# Side-chain replacements in a minibinder against an Ambispora protein

A binder at this site must cover hydrophobic side chains set among arginines, whose long aliphatic stems can be packed against but whose charged tips need water or polar partners. The site is a largely helical surface of 1969_t:CDS:1 from Ambispora, and the sequence shown may be a single domain of that protein. All structures and outcomes here are computed predictions, not measurements.

Target: MSHLRPNIQKRPFTENEKRAIISMYLRYGPSWTLIASNLPGRSALMVKNFWYNMDERVRIRVKMSIARLI

Starting design: MDFEELLIELFLADSSEKIISHLRAFLKDGDSFSKNEKEIVNEIIYELFKEYPDELKPYAPEIKEIIKESNGSYDSIFPSPRAREIIEEVLDN

Structure prediction before any mutation:
Amino acid sequence: MSHLRPNIQKRPFTENEKRAIISMYLRYGPSWTLIASNLPGRSALMVKNFWYNMDERVRIRVKMSIARLI
Amino acid sequence: MDFEELLIELFLADSSEKIISHLRAFLKDGDSFSKNEKEIVNEIIYELFKEYPDELKPYAPEIKEIIKESNGSYDSIFPSPRAREIIEEVLDN
């Protein structure tokens, strides 16, 4: 019988990590590798998945705000 | 709380308590924001009140107190009529 290890890759982002992802997205857009390079222990794929797993309404609000800031 | 901090907190607000806390912060600090910044925050608050009216209605007394505490700032911080209208609609129901 094989024992499967828990999937540590699904560890929730902390509130500080979420704030950092959104802050960097506002400045750099969807540069997942750049964003992840500022988050110890997080890969570009994890950050990209966080962004696309957010409520669609949140993503729309972020994008709307970028358009108005430019 | 500066504009970017408030903006990010509003994006991440996932409870009525957080929305109300951020409304209080906006009414406290938002007079220092530019007109464009106020309009951005106005649109987001409009969307939040539109999306979660039933979740916000139980907090109507607290929201009314926050607005009363802001004195004249509410009208100057919320130049958008539709943001004011949706807030008042939630407070009246």

The 93-residue starting binder meets the target through helices 1 and 3. Each variant is made from the working design, the best so far, and compared with it. Target residues are identified as such, and all others belong to the binder.

## F3L+E9D

In helix 1, F3 rests against target L69, while E9 lies along target R19 and forms a salt bridge with it. In the F3L+E9D variant, predicted binding is weaker than in the working design, which is retained.

L3 finds no stable partner, and D9 keeps the salt bridge without the packing. I8 also loses target L26, and E39 its salt bridge to target R68. Reduced reach at either replaced position could explain the decline.

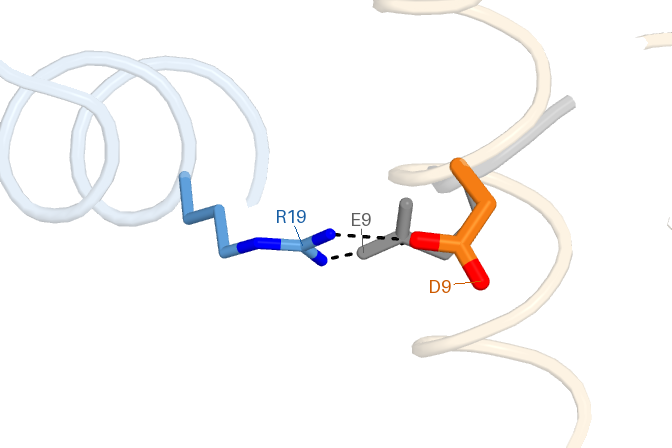
E9D is shown beside target R19, with the old side chain gray, the new one orange and the target residue blue. Only one of the repeated predictions is pictured each time, with dashes for its possible hydrogen bonds; some don't hold up in repeat predictions, and the text doesn't count them.

## E4L

E4, in helix 1, only grazes target S23 and L26. Variant E4L is predicted to preserve affinity and is not carried forward.

Leucine makes no lasting contact with the target, so its hydrophobic surface apparently goes unused.

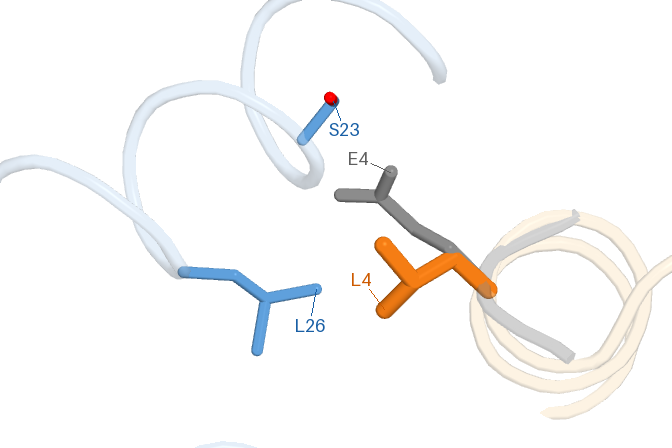
E4L is shown with target S23 and L26.

## L7E+F11Y

In helix 1, L7 brushes target L26 and S65, and F11 sits among target I22, L26, R61, V62 and S65. With L7E+F11Y, predicted affinity falls sharply, and the working design stands.

The binder can no longer be placed reliably on the target. A carboxylate and a hydroxyl may be costly to bury near this hydrophobic patch, although their effects cannot be separated.

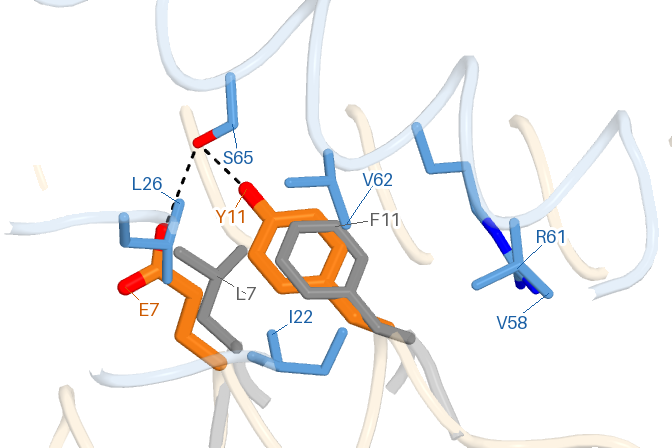
L7E+F11Y is shown with target I22, L26, V58, R61, V62 and S65.

## F11I

F11 is replaced alone, within its patch of target I22, L26, R61, V62 and S65. Carrying F11I, the binder forms a stronger predicted interaction and becomes the working design.

I11 keeps these partners except target S65 and adds a backbone hydrogen bond to target R61, as does A13. E43 gains packing and a salt bridge with target R68, while I8 loses target L26 and L12 loses target K18. The smaller, branched side chain may let the backbone settle closer to the target.

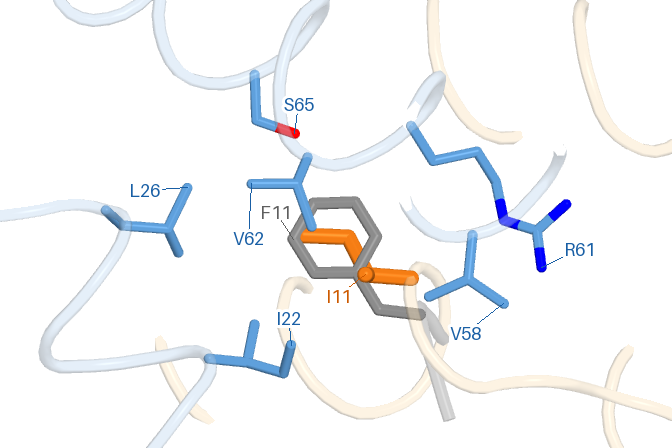
F11I is shown with target I22, L26, V58, R61, V62 and S65.

## L7V+E51D

L7 now lies against target S65, and E51, in helix 3, lightly contacts target R57. In the L7V+E51D variant, modelled binding is far weaker, and the pair is dropped.

V7 only skims target L26 and S65, and I44 loses its packing with target R61, although D51 settles against target R57. Valine and aspartate are shorter and less favorable in helices than the residues they replace, so either could contribute.

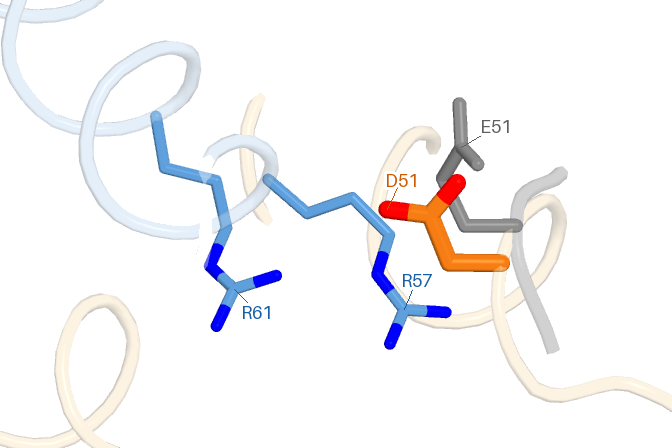
E51D is shown with target R57 and R61.

## L10I

L10, in helix 1, has only marginal contact with target R61. Variant L10I is predicted to lower affinity, so leucine stays.

I10 makes the same marginal contact, leaving the result unexplained by the interface. Branching next to the backbone may disturb the binder's own packing.

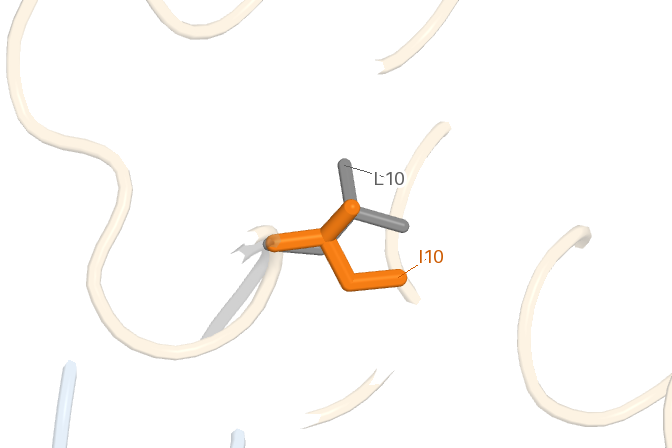
L10I is shown, with no target residue near enough to draw.

## I44V+E47S

In helix 3, I44 leans on target R61 and E47 on target M64. With I44V+E47S, computed affinity holds steady, and the working design is unchanged.

V44 just reaches target R61 and S65, S47 grazes target R61 and M64, and A13 loses its hydrogen bond to target R61. The contacts do not explain why this looser fit is tolerated.

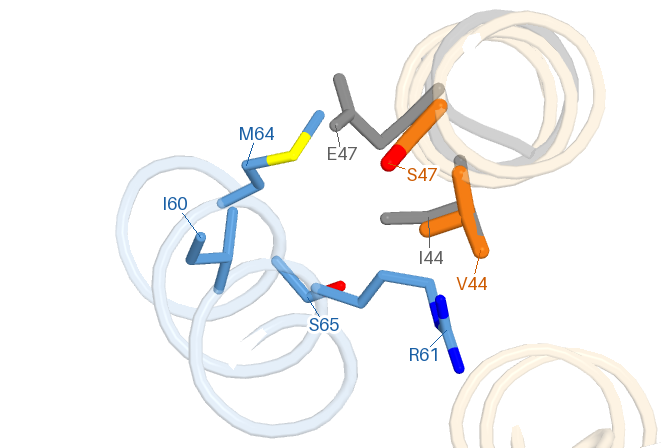
I44V+E47S is shown with target I60, R61, M64 and S65.

## H22Y+E47L

H22, in helix 2, has no persistent target contact, while E47 rests on target M64. Carrying H22Y+E47L, the binder is predicted to interact more strongly, and both replacements join the working design.

Y22 remains unengaged, whereas L47 covers target R61 and M64. E9 gains packing with target R19, and L12 with target K18. Leucine plausibly suits the methionine and the arginine stem better than glutamate does, but a contribution from Y22 cannot be excluded.

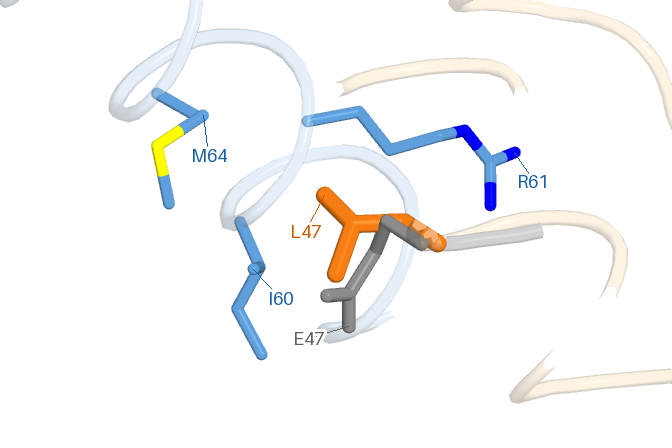
E47L is shown with target I60, R61 and M64.

## I8L+I11F

In helix 1, I8 contacts target R19, I22 and S23, and I11 fits among target I22, L26, R61 and V62. In the I8L+I11F variant, predicted binding is much weaker, and both isoleucines are kept.

L8 loses target R19. F11 adds target S65 and retains its backbone hydrogen bond to target R61, but A13 loses its own. The result agrees with the earlier preference for isoleucine over phenylalanine, and poorer packing at position 8 may add to the cost.

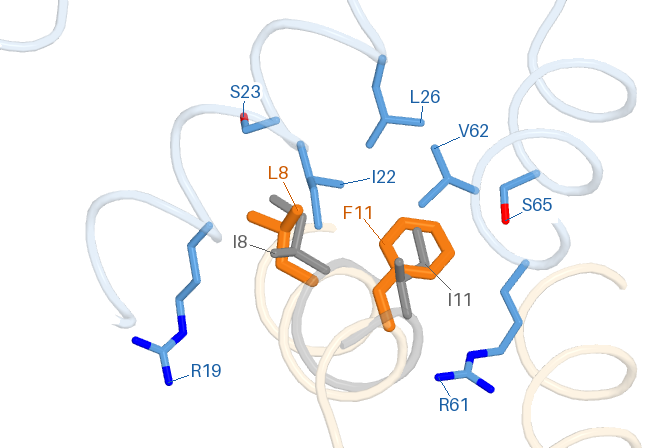
I8L+I11F is shown with target R19, I22, S23, L26, R61, V62 and S65.

## I11L+L47F

I11 touches target I22, L26, R61 and V62, and L47 lies across target R61 and M64. Variant I11L+L47F is computed to lower affinity and is set aside.

L11 trades target I22 for S65, while F47 leaves target M64 to contact target R57, I60 and R61. Y52 gains a hydrogen bond to target R57, but E9 loses packing with target R19 and E51 a salt bridge to target R61. Both replacements are hydrophobic, which suggests that shape matters at one position or both.

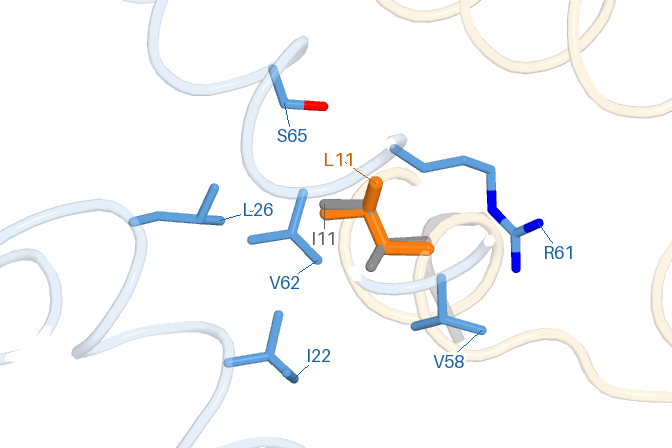
I11L is shown with target I22, L26, V58, R61, V62 and S65.

## L10F+I11V

L10 skims target R61, while I11 spans target I22, L26, R61 and V62. With L10F+I11V, expected affinity drops steeply, and neither replacement is kept.

F10 remains peripheral. V11 holds target R61 and V62 but loses target I22 and L26, and L12 loses target K18. Valine may be too short to span the patch, though the ring at position 10 could also be disruptive.

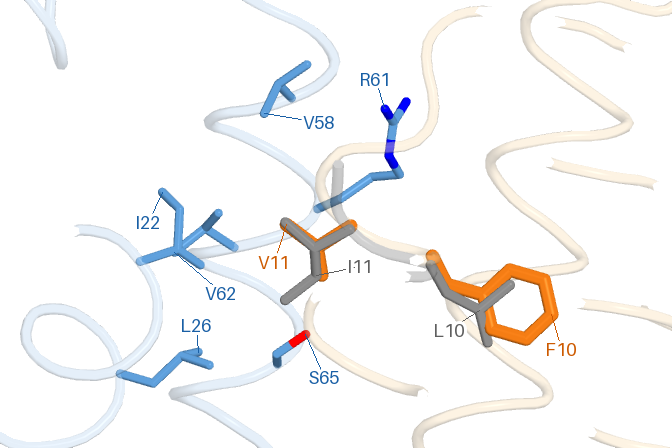
L10F+I11V is shown with target I22, L26, V58, R61, V62 and S65.

## F3W+A13G

F3 contacts target L69, and the loop residue A13 hydrogen-bonds through its backbone to target R61. Carrying F3W+A13G, the binder has a far weaker predicted interaction, so the working design remains.

No dependable bound arrangement emerges. Tryptophan may be too bulky, or glycine may loosen the loop, but both explanations are conjecture.

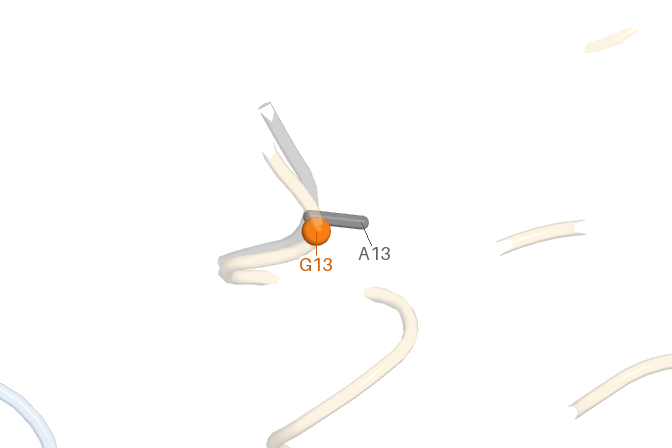
A13G is shown, with no target residue close enough to appear.

## F3L+L12M

F3 rests on target L69, and L12, further along helix 1, on target K18, R19 and I22. In the F3L+L12M variant, modelled binding is much weaker, and the pair is discarded.

M12 keeps the same partners, while L3 again fails to hold target L69. Both variants containing F3L decline, suggesting a role for the ring, although neither isolates it.

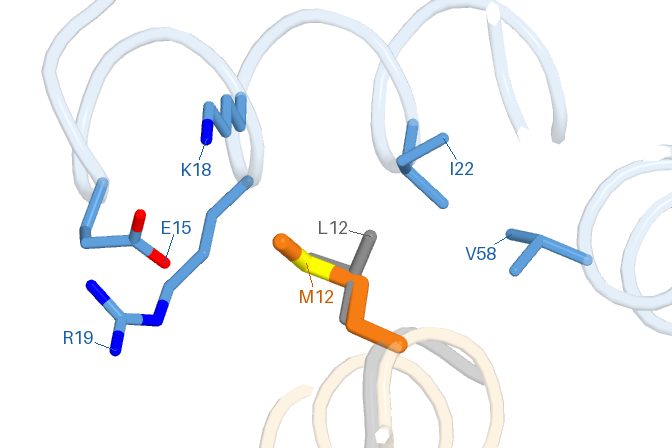
L12M is shown with target E15, K18, R19, I22 and V58.

## I11Q+A13L

I11 sits among target I22, L26, R61 and V62, and both its backbone and that of A13 hydrogen-bond to target R61. Variant I11Q+A13L is predicted to lower affinity greatly and is not adopted.

Its position on the target is uncertain. A polar amide probably suits the hydrophobic patch poorly, and leucine may crowd the loop.

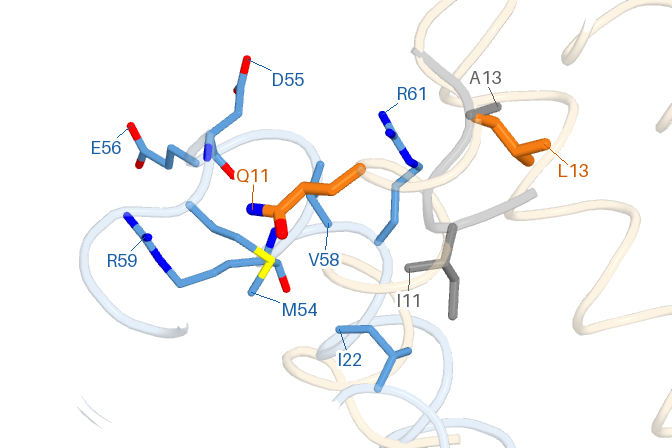
I11Q+A13L is laid onto the earlier design's pose, with target I22, M54, D55, E56, V58, R59 and R61.

## E43A

E43, in helix 3, lies against target M64 and R68 and forms a salt bridge with the latter. With E43A, predicted affinity stays about level, and the working design keeps glutamate.

Alanine preserves both packing contacts without the charge. The salt bridge therefore seems to add little, perhaps because water competes for the charged groups.

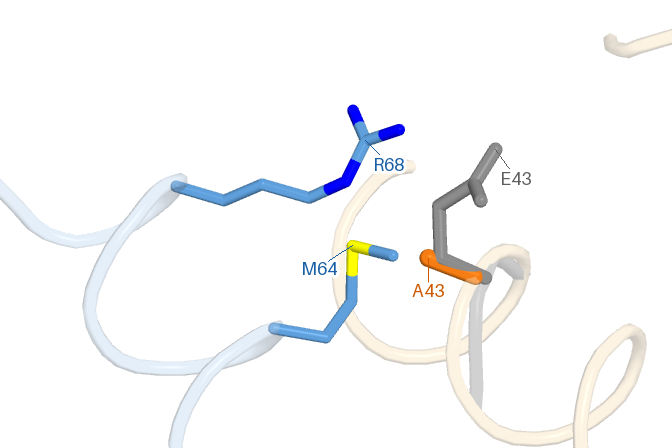
E43A is shown with target M64 and R68.

## N36K+I40A

In helix 3, N36 brushes target R68, and I40 meets target S65, R68 and L69. Carrying N36K+I40A, the binder forms a stronger modelled interaction and becomes the working design.

K36 hydrogen-bonds to the backbone of target I70, A40 retains target S65 and L69, and E39 gains packing with target R68. L12 loses target K18, and A13 its bond to target R61. Lysine's length may help it reach the end of the target chain while alanine makes room nearby, but the gain belongs to the pair.

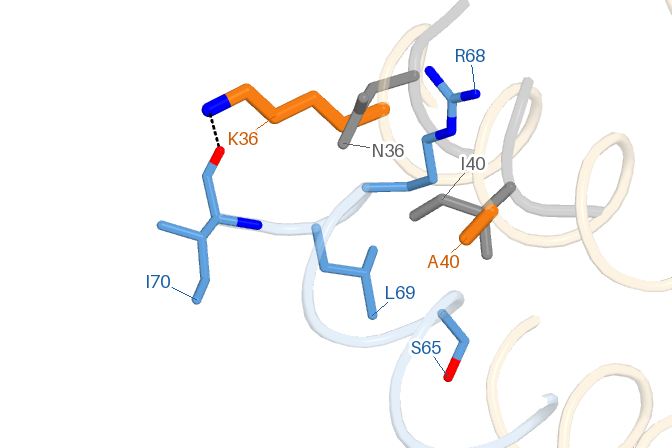
N36K+I40A is shown with target S65, R68, L69 and I70.

## F3M+K36Y

F3 lies against target L69, and K36 bonds to the backbone of target I70. In the F3M+K36Y variant, predicted binding is weaker, and the working design stands.

M3 only grazes target L69, and Y36 skims target R68 and L69 without the hydrogen bond. A new salt bridge from E4 to target R27 apparently does not offset the looser hold on the chain end.

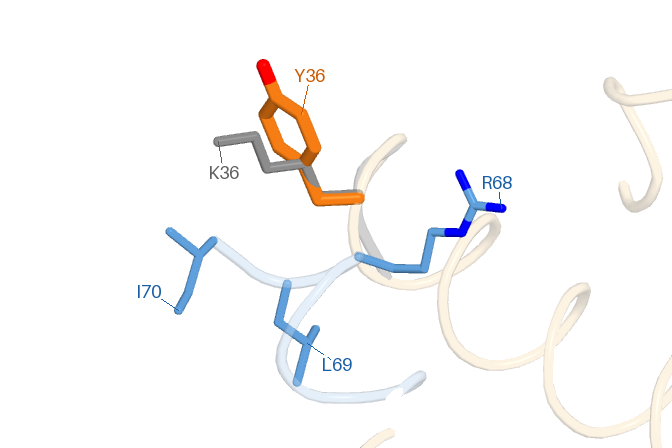
K36Y is shown with target R68, L69 and I70.

## S16A

S16, in helix 2, makes no sustained contact with the target. Variant S16A is predicted to preserve affinity and is not carried forward.

A16 is equally unengaged, which probably explains the tolerance. Elsewhere, A13 regains its hydrogen bond to target R61, and E39 loses packing with target R68.

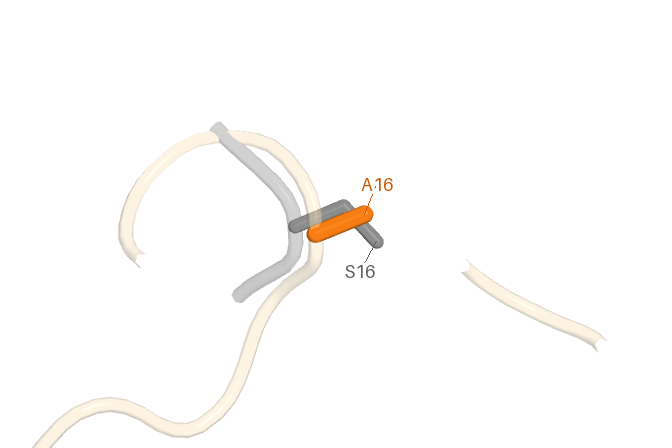
S16A is shown, with no target residue within drawing distance.

## The final design and what the predictions favor

The best design overall carries F11I+H22Y+N36K+I40A+E47L. Its predicted binding is far stronger than that of the starting design, and its interface is modelled with confidence.

Final design: MDFEELLIELILADSSEKIISYLRAFLKDGDSFSKKEKEAVNEIIYLLFKEYPDELKPYAPEIKEIIKESNGSYDSIFPSPRAREIIEEVLDN

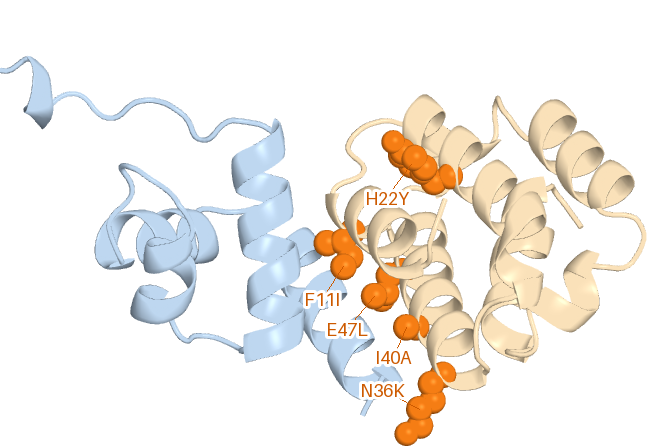
The final complex is shown with the target pale blue, the binder pale orange and the side chains that differ from the start as orange spheres.

On helix 1, the predictions favor hydrophobic side chains of particular shapes. The clearest case is isoleucine at position 11, spanning target I22, L26, R61 and V62. Around it, L7 meets target L26 and S65, I8 and L12 cover target R19 and I22, and E9 pairs with the charge of target R19. Phenylalanine at position 3 holds target L69 where leucine and methionine fall short, and leucine is preferred to isoleucine at position 10.

On helix 3, they favor leucine at 47 against target R61 and M64, and alanine at 40 together with a lysine at 36 that reaches the backbone of target I70. These preferences come from paired replacements. Positions 4, 16 and 43 tolerate the replacements tried, as do 44 and 47 in I44V+E47S, so not every contact or salt bridge is essential.

With the same caution about pairs, the predictions argue against polar replacements at 7 and 11, shorter side chains at 7, 9 and 11, a ring at 11, and loss of phenylalanine at 3. Despite the site's many arginines, they point chiefly to well-fitted nonpolar side chains, supported by hydrogen bonds involving the backbone.